The target is a bacterial protein of the SMI1/KNR4 family. Its site combines a helical face rich in acidic residues with neighbouring loops and short strands, and the binder is an antibody Fv.

Target sequence: MGYNLEILNTSQVFADKKYLKEFKFANGKSFPHSYQSFATQFGWGRVLNNYLIYIPLNPQFHDSWQNAREHIKSIYMNDIDEYIDYYPDESLNLMKRMEPFAKSESGYYLFWDIYSEDSPNEFNIYATDFVGDIYLLGKDLFEVFYNLTNDTKILKECFNRTPWPKTFEGFTSIY

Starting design: VH: QITLKESGPTLVKPTQTLTLTCTVSGFSLTDYGVHWIRQPPGKALEWLGVIFRNGYTRYNAAFMSRLTITKDNSKNQVVLTMNNMDPVDTATYYCARSENGNRYFDYWGQGTLVTVSS VL: DIQMTQSPSSLSASVGDRVTITCKASQDIYKFLAWYQQKPGKAPKLLIYDRYARATGVPDRFSGSGYGTDFTFTISSLQPEDIATYFCQQDNRFPYTFGQGTKLEIK

This is the structural model for those sequences.
């Protein structure tokens, strides 16, 4: 399965293939196949004119997946008392085990449930705005991009808008 | 065209309750959060609080004890209520919107000056 | 609360000059900084979010950079219509806080 994206600009910043292949989460699972495919094919950039998908890079870079992951987790942990009021207990349990990997410029964060088992070598992908919304967007990143770029039930029910464009705009540098 | 407009009294006496209304156009309150921010004369802007699209509110702790934000989605109105006004509360009051969980404000009202004096 | 300190508080420059304004946070705010322009008697206007992303319709001469605690806003070639007060805002942590502003004048 591949991505059908119009490349507006090629990236100059790509993930380390060895790191992508060898990394393990605390539960012993690797990065999902759809994410590894994206990170090696496109690199660091703006996708769908709205999403920043963080990829593993030199951890000294602030926009690396390694640093972005820790920062997004800290948003949740620093404000936990506020989130208790916004979410039911089931959603709070999901958020406690979240593994974030993307941010939308429209105010959502995307994360994996690394304990999901609905597809081999893939994780269910959720979006949250940290103020009460949590949506299941798809079972892998290929499906998520399809659901966000077409007139799907998920796009209508979760975001109530027209499809995002099928584009990738690579960045030439990283912070 | 996206607009926000603040309305209400321009003069309030100390201890009275301030009520300001933000009337919005060009977007739905079921899709965006609306914030209240004020600017005392010669000072930095101060964020007061927000009502999100789902009706949840969040307040700056410095004002929480006397601040309430409510809305009526069908009337396109967001209402700020601030009890026990004091001369230090003299400021220009703005409403502004944010998209979902974003915490920066893409559209602002023009503001309304509220003076608190005897 | 995170304190935001801008410098300078006021600035005079000529048309065509490069203008630089700085904003310092009292603690790490990562990339979560926005810049606003406010002309006298007008509503604030969002220029920059996520320290470098330009809002829709904002000219290329406006840019931002920085990470962590030290941020810079630049106008690459000052235009007459850029007379305004500019201020930063952190959106990393509640409550959201603003710099005191920089008044920009044309000399």
């Amino acid at each position: 399965m591949g991505y059908n994206l119009e490349i507006l600009n090629t990236s100059q910043v790509f993930a380390d293939k060895k790191y992508l292949k060898e990394f393990k989460f605390a539960n012993g699972k690797s990065f999902p196949h759809s994410y590894q495919s994206f990170a090696t094919q496109f690199g660091w950039g703006r996708v769908l004119n709205n999403y920043l998908i963080y990829i593993p890079l030199n951890p000294q870079f602030h926009d690396s997946w390694q640093n972005a992951r820790e920062h997004i987790k800290s948003i949740y942990m620093n404000d936990i008392d506020e989130y208790i009021d916004y979410y039911p207990d089931e959603s709070l349990n999901l958020m406690k085990r979240m593994e974030p990997f993307a941010k939308s410029e429209s105010g959502y964060y995307l994360f994996w449930d690394i304990y999901s088992e609905d597809s081999p070598n893939e994780f269910n992908i959720y979006a949250t705005d940290f103020v009460g919304d949590i949506y299941l967007l798809g079972k892998d990143l290929f499906e998520v991009f399809y659901n966000l770029t077409n007139d799907t039930k998920i796009l209508k029910e979760c975001f109530n808008r027209t499809p995002w464009p099928k584009t990738f705009e690579g960045f030439t540098s990283i912070y | 065209q996206i607009t926000l407009k603040e309305s209400g009294p321009t003069l309030v006496k100390p201890t009275q309750t301030l009520t300001l209304t933000c009337t919005v156009s060009g977007f739905s309150l079921t899709d965006y959060g609306v914030h209240w921010i004020r600017q005392p004369p010669g000072k930095a802007l101060e964020w007061l609080g927000v009502i999100f699209r789902n009706g949840y509110t969040r307040y700056n702790a410095a004002f929480m004890s006397r601040l309430t934000i409510t809305k009526d989605n069908s009337k396109n109105q967001v209402v700020l209520t601030m009890n026990n006004m004091d001369p230090v509360d003299t400021a220009t009051y703005y409403c502004a919107r944010s998209e979902n969980g974003n915490r920066y404000f893409d559209y602002w009202g023009q503001g309304t000056l509220v003076t608190v004096s005897s | 609360d995170i304190q935001m300190t801008q410098s300078p508080s006021s600035l005079s420059a000529s048309v065509g000059d490069r203008v630089t304004i700085t904003c310092k946070a009292s603690q790490d705010i990562y990339k979560f900084l926005a810049w606003y322009q406010q002309k006298p008697g007008k509503a604030p206007k969002l220029l920059i979010y996520d320290r470098y992303a330009r809002a829709t319709g904002v000219p290329d001469r406006f840019s931002g950079s920085g990470y962590g605690t030290d941020f810079t806003f630049t106008i690459s070639s000052l235009q007459p219509e850029d007379i305004a007060t500019y201020f930063c805002q952190q959106d990393n942590r509640f409550p959201y806080t603003f710099g005191q502003g920089t008044k920009l004048e044309i000399k």

Numbering is sequential along each chain. Binder residues are marked VH or VL, and unmarked residues are the target's. All structures and outcomes here are computed, and none is confirmed by experiment.

## Mutant 1: VH 52

The substitution is F to Y at VH position 52, where the ring rests against target V131. Against the running best, here the starting design, it likely wins on predicted binding and is kept. Tyrosine still meets V131, and VL K31 gains a salt bridge to D63. The local contacts do not explain the gain.

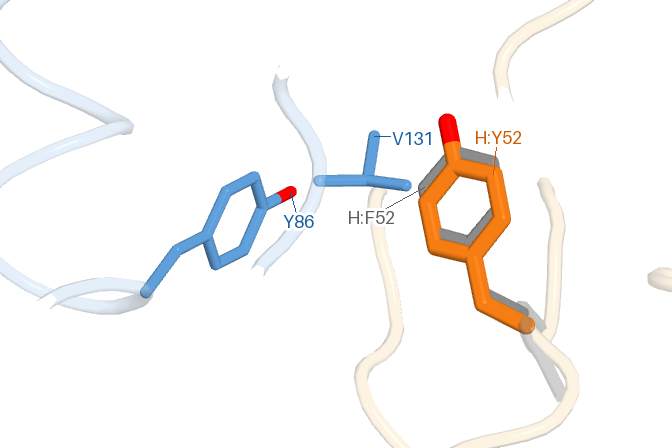
F to Y at VH position 52 near target Y86 and V131, with the old side chain gray, the new one orange and target residues blue. Only one of the repeated predictions is pictured each time, with dashes for its possible hydrogen bonds; the text follows the consensus of the predictions, so the two can differ.

## Mutant 2: VH 31

D to K at VH position 31 reverses a charge that has no stable target contact. In the model, this seems to hurt binding. Lysine only grazes N160 while VL contacts rearrange around H71, leaving the cause unclear.

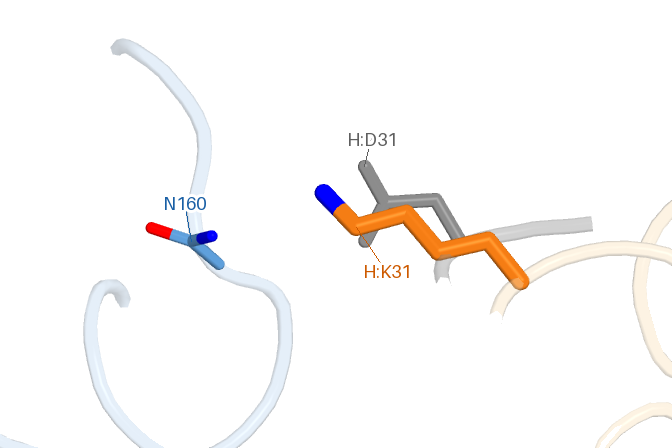
D to K at VH position 31, with target N160.

## Mutant 3: VH 102

N to Y at VH position 102 replaces a CDR-H3 residue that hydrogen-bonds to the backbone of target E105 and G107. Predicted affinity falls sharply. The mutant cannot be placed reliably, but the ring is plausibly too bulky for this close approach.

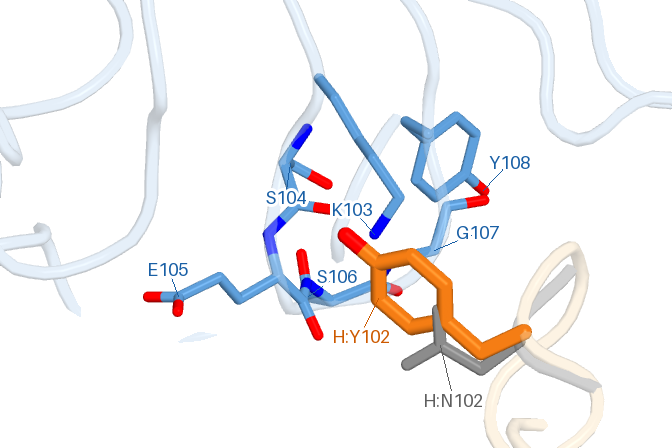
N to Y at VH position 102, overlaid on the earlier pose beside target K103 through Y108.

## Mutant 4: VL 32

F to S at VL position 32 removes a ring that lies against target I75. Against the running best, serine likely wins on predicted binding and is carried forward. It only brushes H71, but VL N92 takes over from VL Y67 in hydrogen-bonding to H71, and VL Y52 bonds to D63. The smaller residue may let its neighbours settle better.

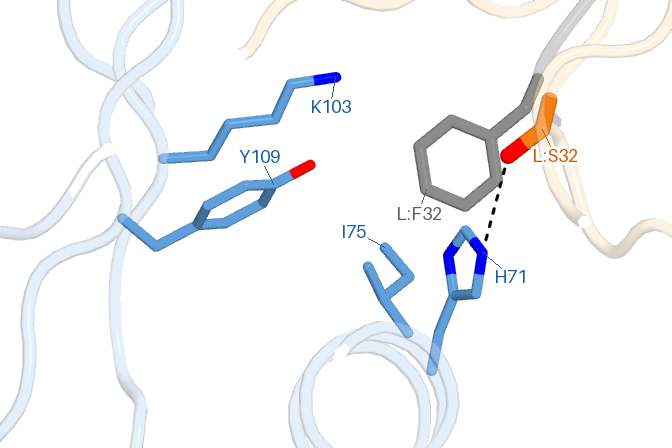
F to S at VL position 32, with target H71, I75 and K103.

## Mutant 5: VH 54 and VL 50

N to I at VH position 54 comes with D to Y at VL position 50. The asparagine hydrogen-bonds to the backbone of target V131, and the aspartate pairs with K103. Together the substitutions seem to hurt modelled binding badly. The Fv adopts a different pose, with isoleucine against target N50, S106 and W164 and tyrosine against H62. Losing either polar anchor could be responsible.

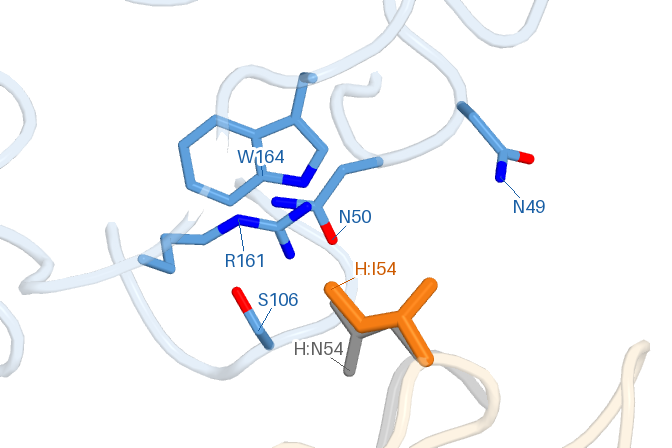
N to I at VH position 54, with the old binder overlaid on the new pose near target N50, S106 and W164.

## Mutant 6: VH 52

With Y to L at VH position 52, which replaces the ring on target V131, predicted affinity falls. Leucine still reaches V131, but VH N102 loses its hydrogen bond to G107. A ring may seat the neighbouring loop better.

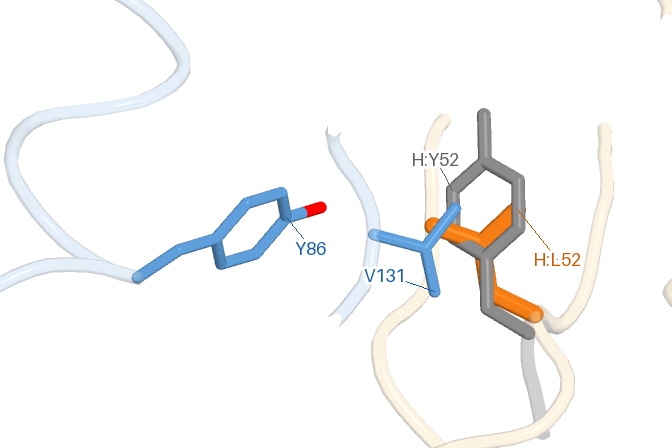
Y to L at VH position 52, with target Y86 and V131.

## Mutant 7: VH 101

G to Y at VH position 101 alters a residue bonded backbone to backbone with target G107. Against the running best, it likely loses heavily on predicted binding. Tyrosine hydrogen-bonds to D79 and contacts D129, F130 and V131, but the G107 bond disappears, as do the backbone bonds of VH N102. The side chain probably pries the loops apart.

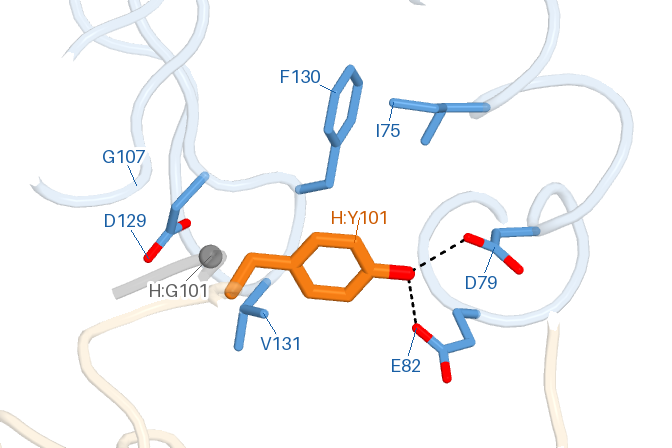
G to Y at VH position 101, with target D79, G107 and D129 through V131.

## Mutant 8: VH 101 and VL 50

G to A at VH position 101 and D to T at VL position 50 change the partners of target G107 and K103, respectively. The pair seems to hurt predicted binding severely. Alanine meets D129 but loses the backbone bond, and threonine merely skims K103. Even a methyl may crowd the loop, though the missing salt bridge could equally be the cause.

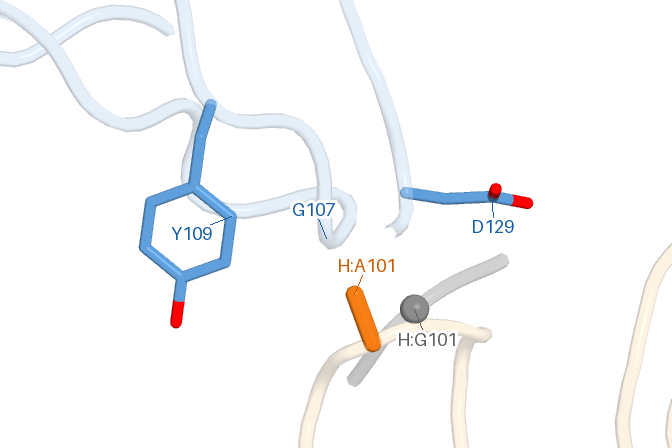
G to A at VH position 101, with target G107, Y109 and D129.

## Mutant 9: VL 30

Y to H at VL position 30 swaps the ring lying on target H71. Predicted affinity stays about where it was, and tyrosine remains. Histidine makes the same contact, so either ring appears adequate.

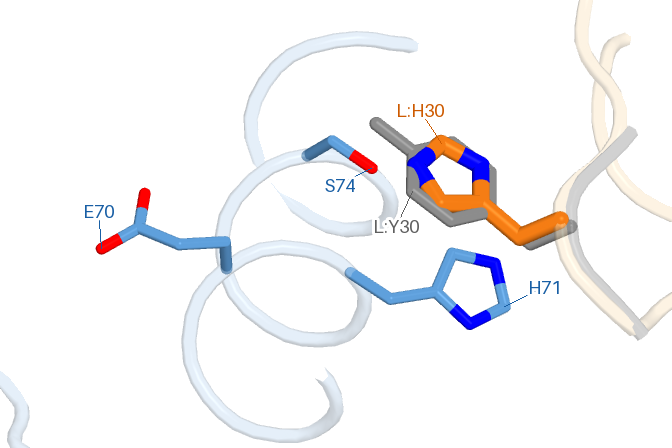
Y to H at VL position 30, with target E70, H71 and S74.

## Mutant 10: VH 100

N to F at VH position 100 replaces a residue that hydrogen-bonds to the backbone of target S106 and lies against G107 and Y108. Against the running best, it likely loses on predicted binding. Phenylalanine touches S106 and Y108 without the hydrogen bond, which nonpolar contact apparently cannot replace.

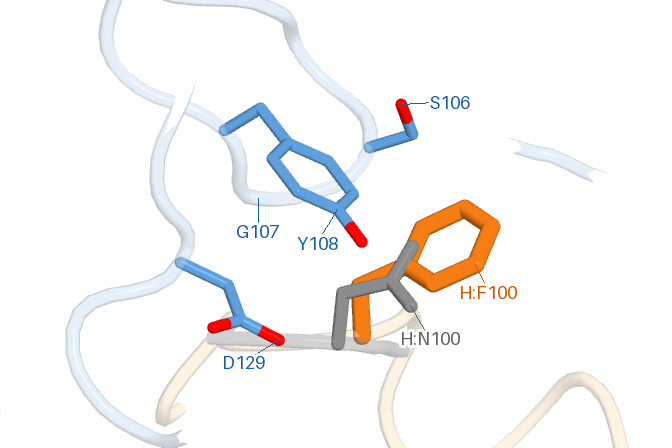
N to F at VH position 100, with target S106, G107 and Y108.

## Mutant 11: VH 53 and VL 93

R to K at VH position 53 accompanies R to N at VL position 93. The VH arginine hydrogen-bonds to target Y108 and Y135 and pairs with D129, while the VL arginine leans on N78. The combination seems to help predicted binding, and both are kept. Lysine retains Y108 and pairs with D133, while asparagine scarcely reaches N78. Shorter side chains may fit more easily, but neither can be credited alone.

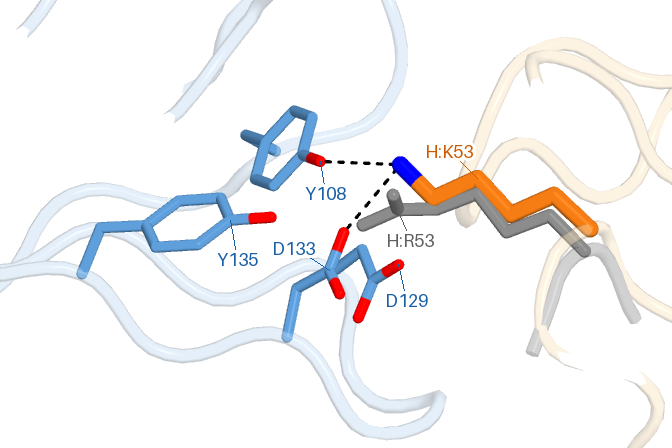
R to K at VH position 53, with target Y108, D129, D133 and Y135.

## Mutant 12: VL 49

Y to W at VL position 49 enlarges a framework residue that lies against target E105 and hydrogen-bonds to it. Computed affinity is essentially unchanged, so tyrosine stays. Tryptophan keeps the contact without the bond, suggesting that the bond matters little or the larger ring compensates.

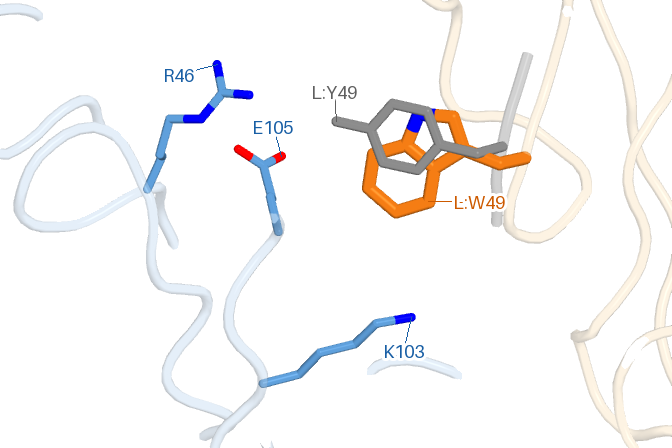
Y to W at VL position 49, with target R46, K103 and E105.

## Mutant 13: VH 52

Y to W at VH position 52 enlarges the ring on target V131. Against the running best, it likely ties on predicted binding and is not adopted. Tryptophan holds V131 and adds a hydrogen bond to Y86, perhaps offset by VH N102 losing contact with G107.

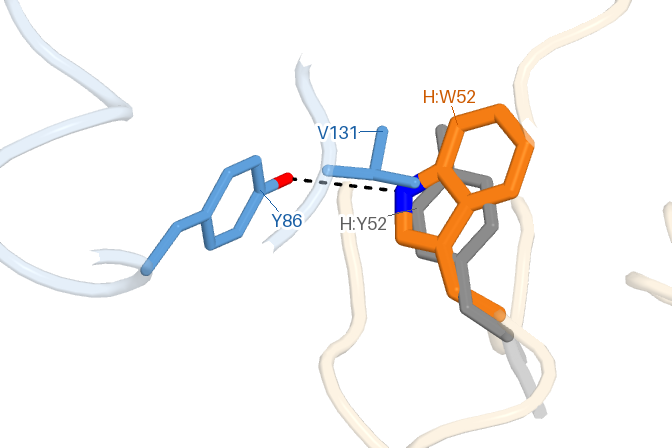
Y to W at VH position 52, with target Y86 and V131.

## Mutant 14: VH 100 and VL 93

N to P at VH position 100 is paired with N to R at VL position 93. The former asparagine bonds to the backbone of target S106, and the latter grazes N78. The pair seems to hurt modelled binding greatly. Proline keeps only Y108, and arginine hardly engages N78. The lost bond and a stiffened CDR-H3 are plausible causes, though proline is not tested alone.

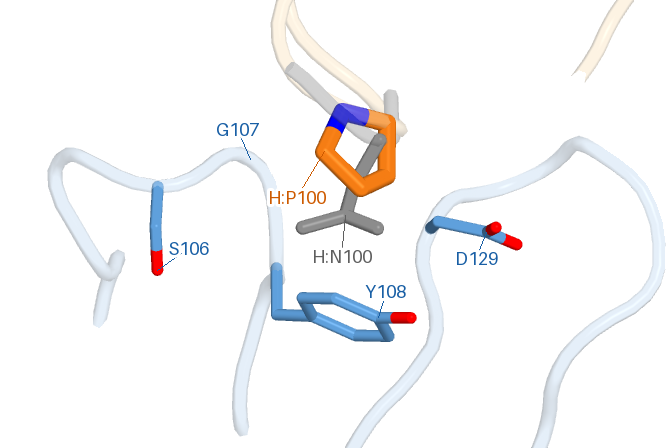
N to P at VH position 100, with target S106, G107 and Y108.

## Mutant 15: VH 58

R to Y at VH position 58 replaces the salt-bridge partner of target D79 and E82. With it, predicted affinity falls. Tyrosine still rests on E82, but this acidic helix probably prefers a positive charge.

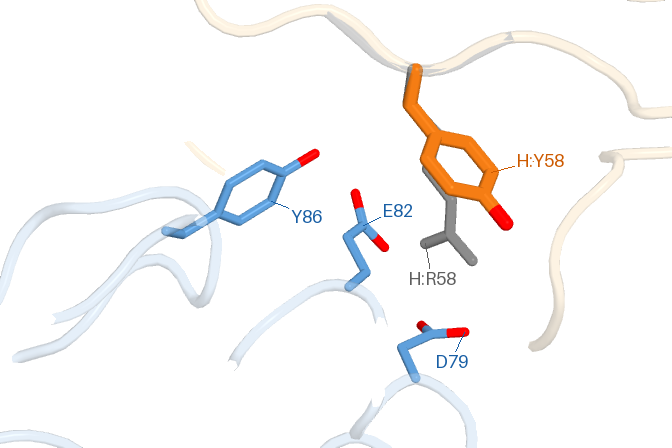
R to Y at VH position 58, with target D79, E82 and Y86.

## Mutant 16: VL 94

F to Y at VL position 94 adds a hydroxyl to a ring that contacts target D79. Against the running best, it likely ties on predicted binding, and phenylalanine stays. Tyrosine touches D79 only lightly, and its hydroxyl appears to add nothing.

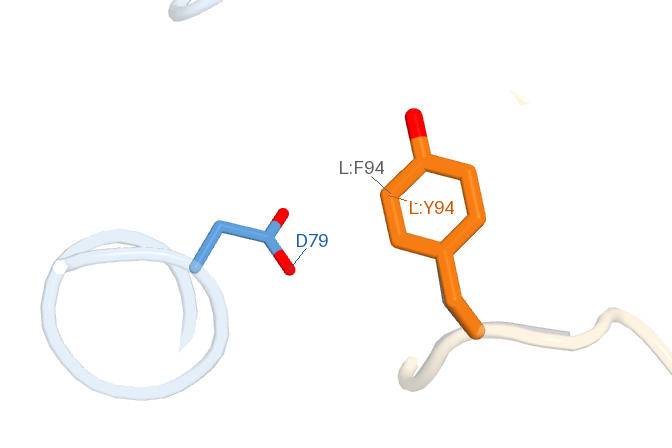
F to Y at VL position 94, with target D79.

## The overall best

Mutant 11 is the overall best, with a confidently modelled interface and far better predicted binding than the start. It carries F to Y at VH position 52, R to K at VH position 53, F to S at VL position 32 and R to N at VL position 93.

Final design: VH: QITLKESGPTLVKPTQTLTLTCTVSGFSLTDYGVHWIRQPPGKALEWLGVIYKNGYTRYNAAFMSRLTITKDNSKNQVVLTMNNMDPVDTATYYCARSENGNRYFDYWGQGTLVTVSS VL: DIQMTQSPSSLSASVGDRVTITCKASQDIYKSLAWYQQKPGKAPKLLIYDRYARATGVPDRFSGSGYGTDFTFTISSLQPEDIATYFCQQDNNFPYTFGQGTKLEIK

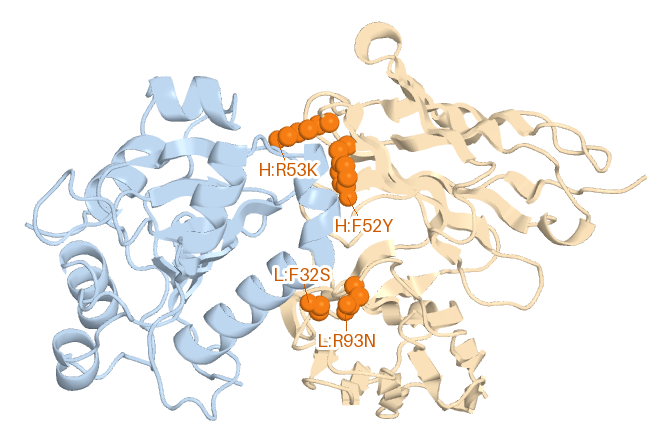
The whole final complex, with the target pale blue, the binder pale orange and side chains that differ from the start as orange spheres.

## What this target wants

The predictions favor a compact CDR-H3, with VH N100, G101 and N102 hydrogen-bonding to the target backbone from E105 to G107. Beside it, they prefer tyrosine or tryptophan at VH 52 against V131 and arginine at VH 58 facing D79 and E82. Near H71, a small serine at VL 32 outranks phenylalanine.

Support for VH K53 with VL N93, for VH N54 at the V131 backbone and for VL D50 opposite K103 comes from paired substitutions, so their separate contributions are uncertain. VL 30, 49 and 94 tolerate the ring swaps tried without gaining from them. The predictions argue against bulky rings at VH 100 through 102, probably proline at VH 100, and trading backbone hydrogen bonds or salt bridges for nonpolar contact.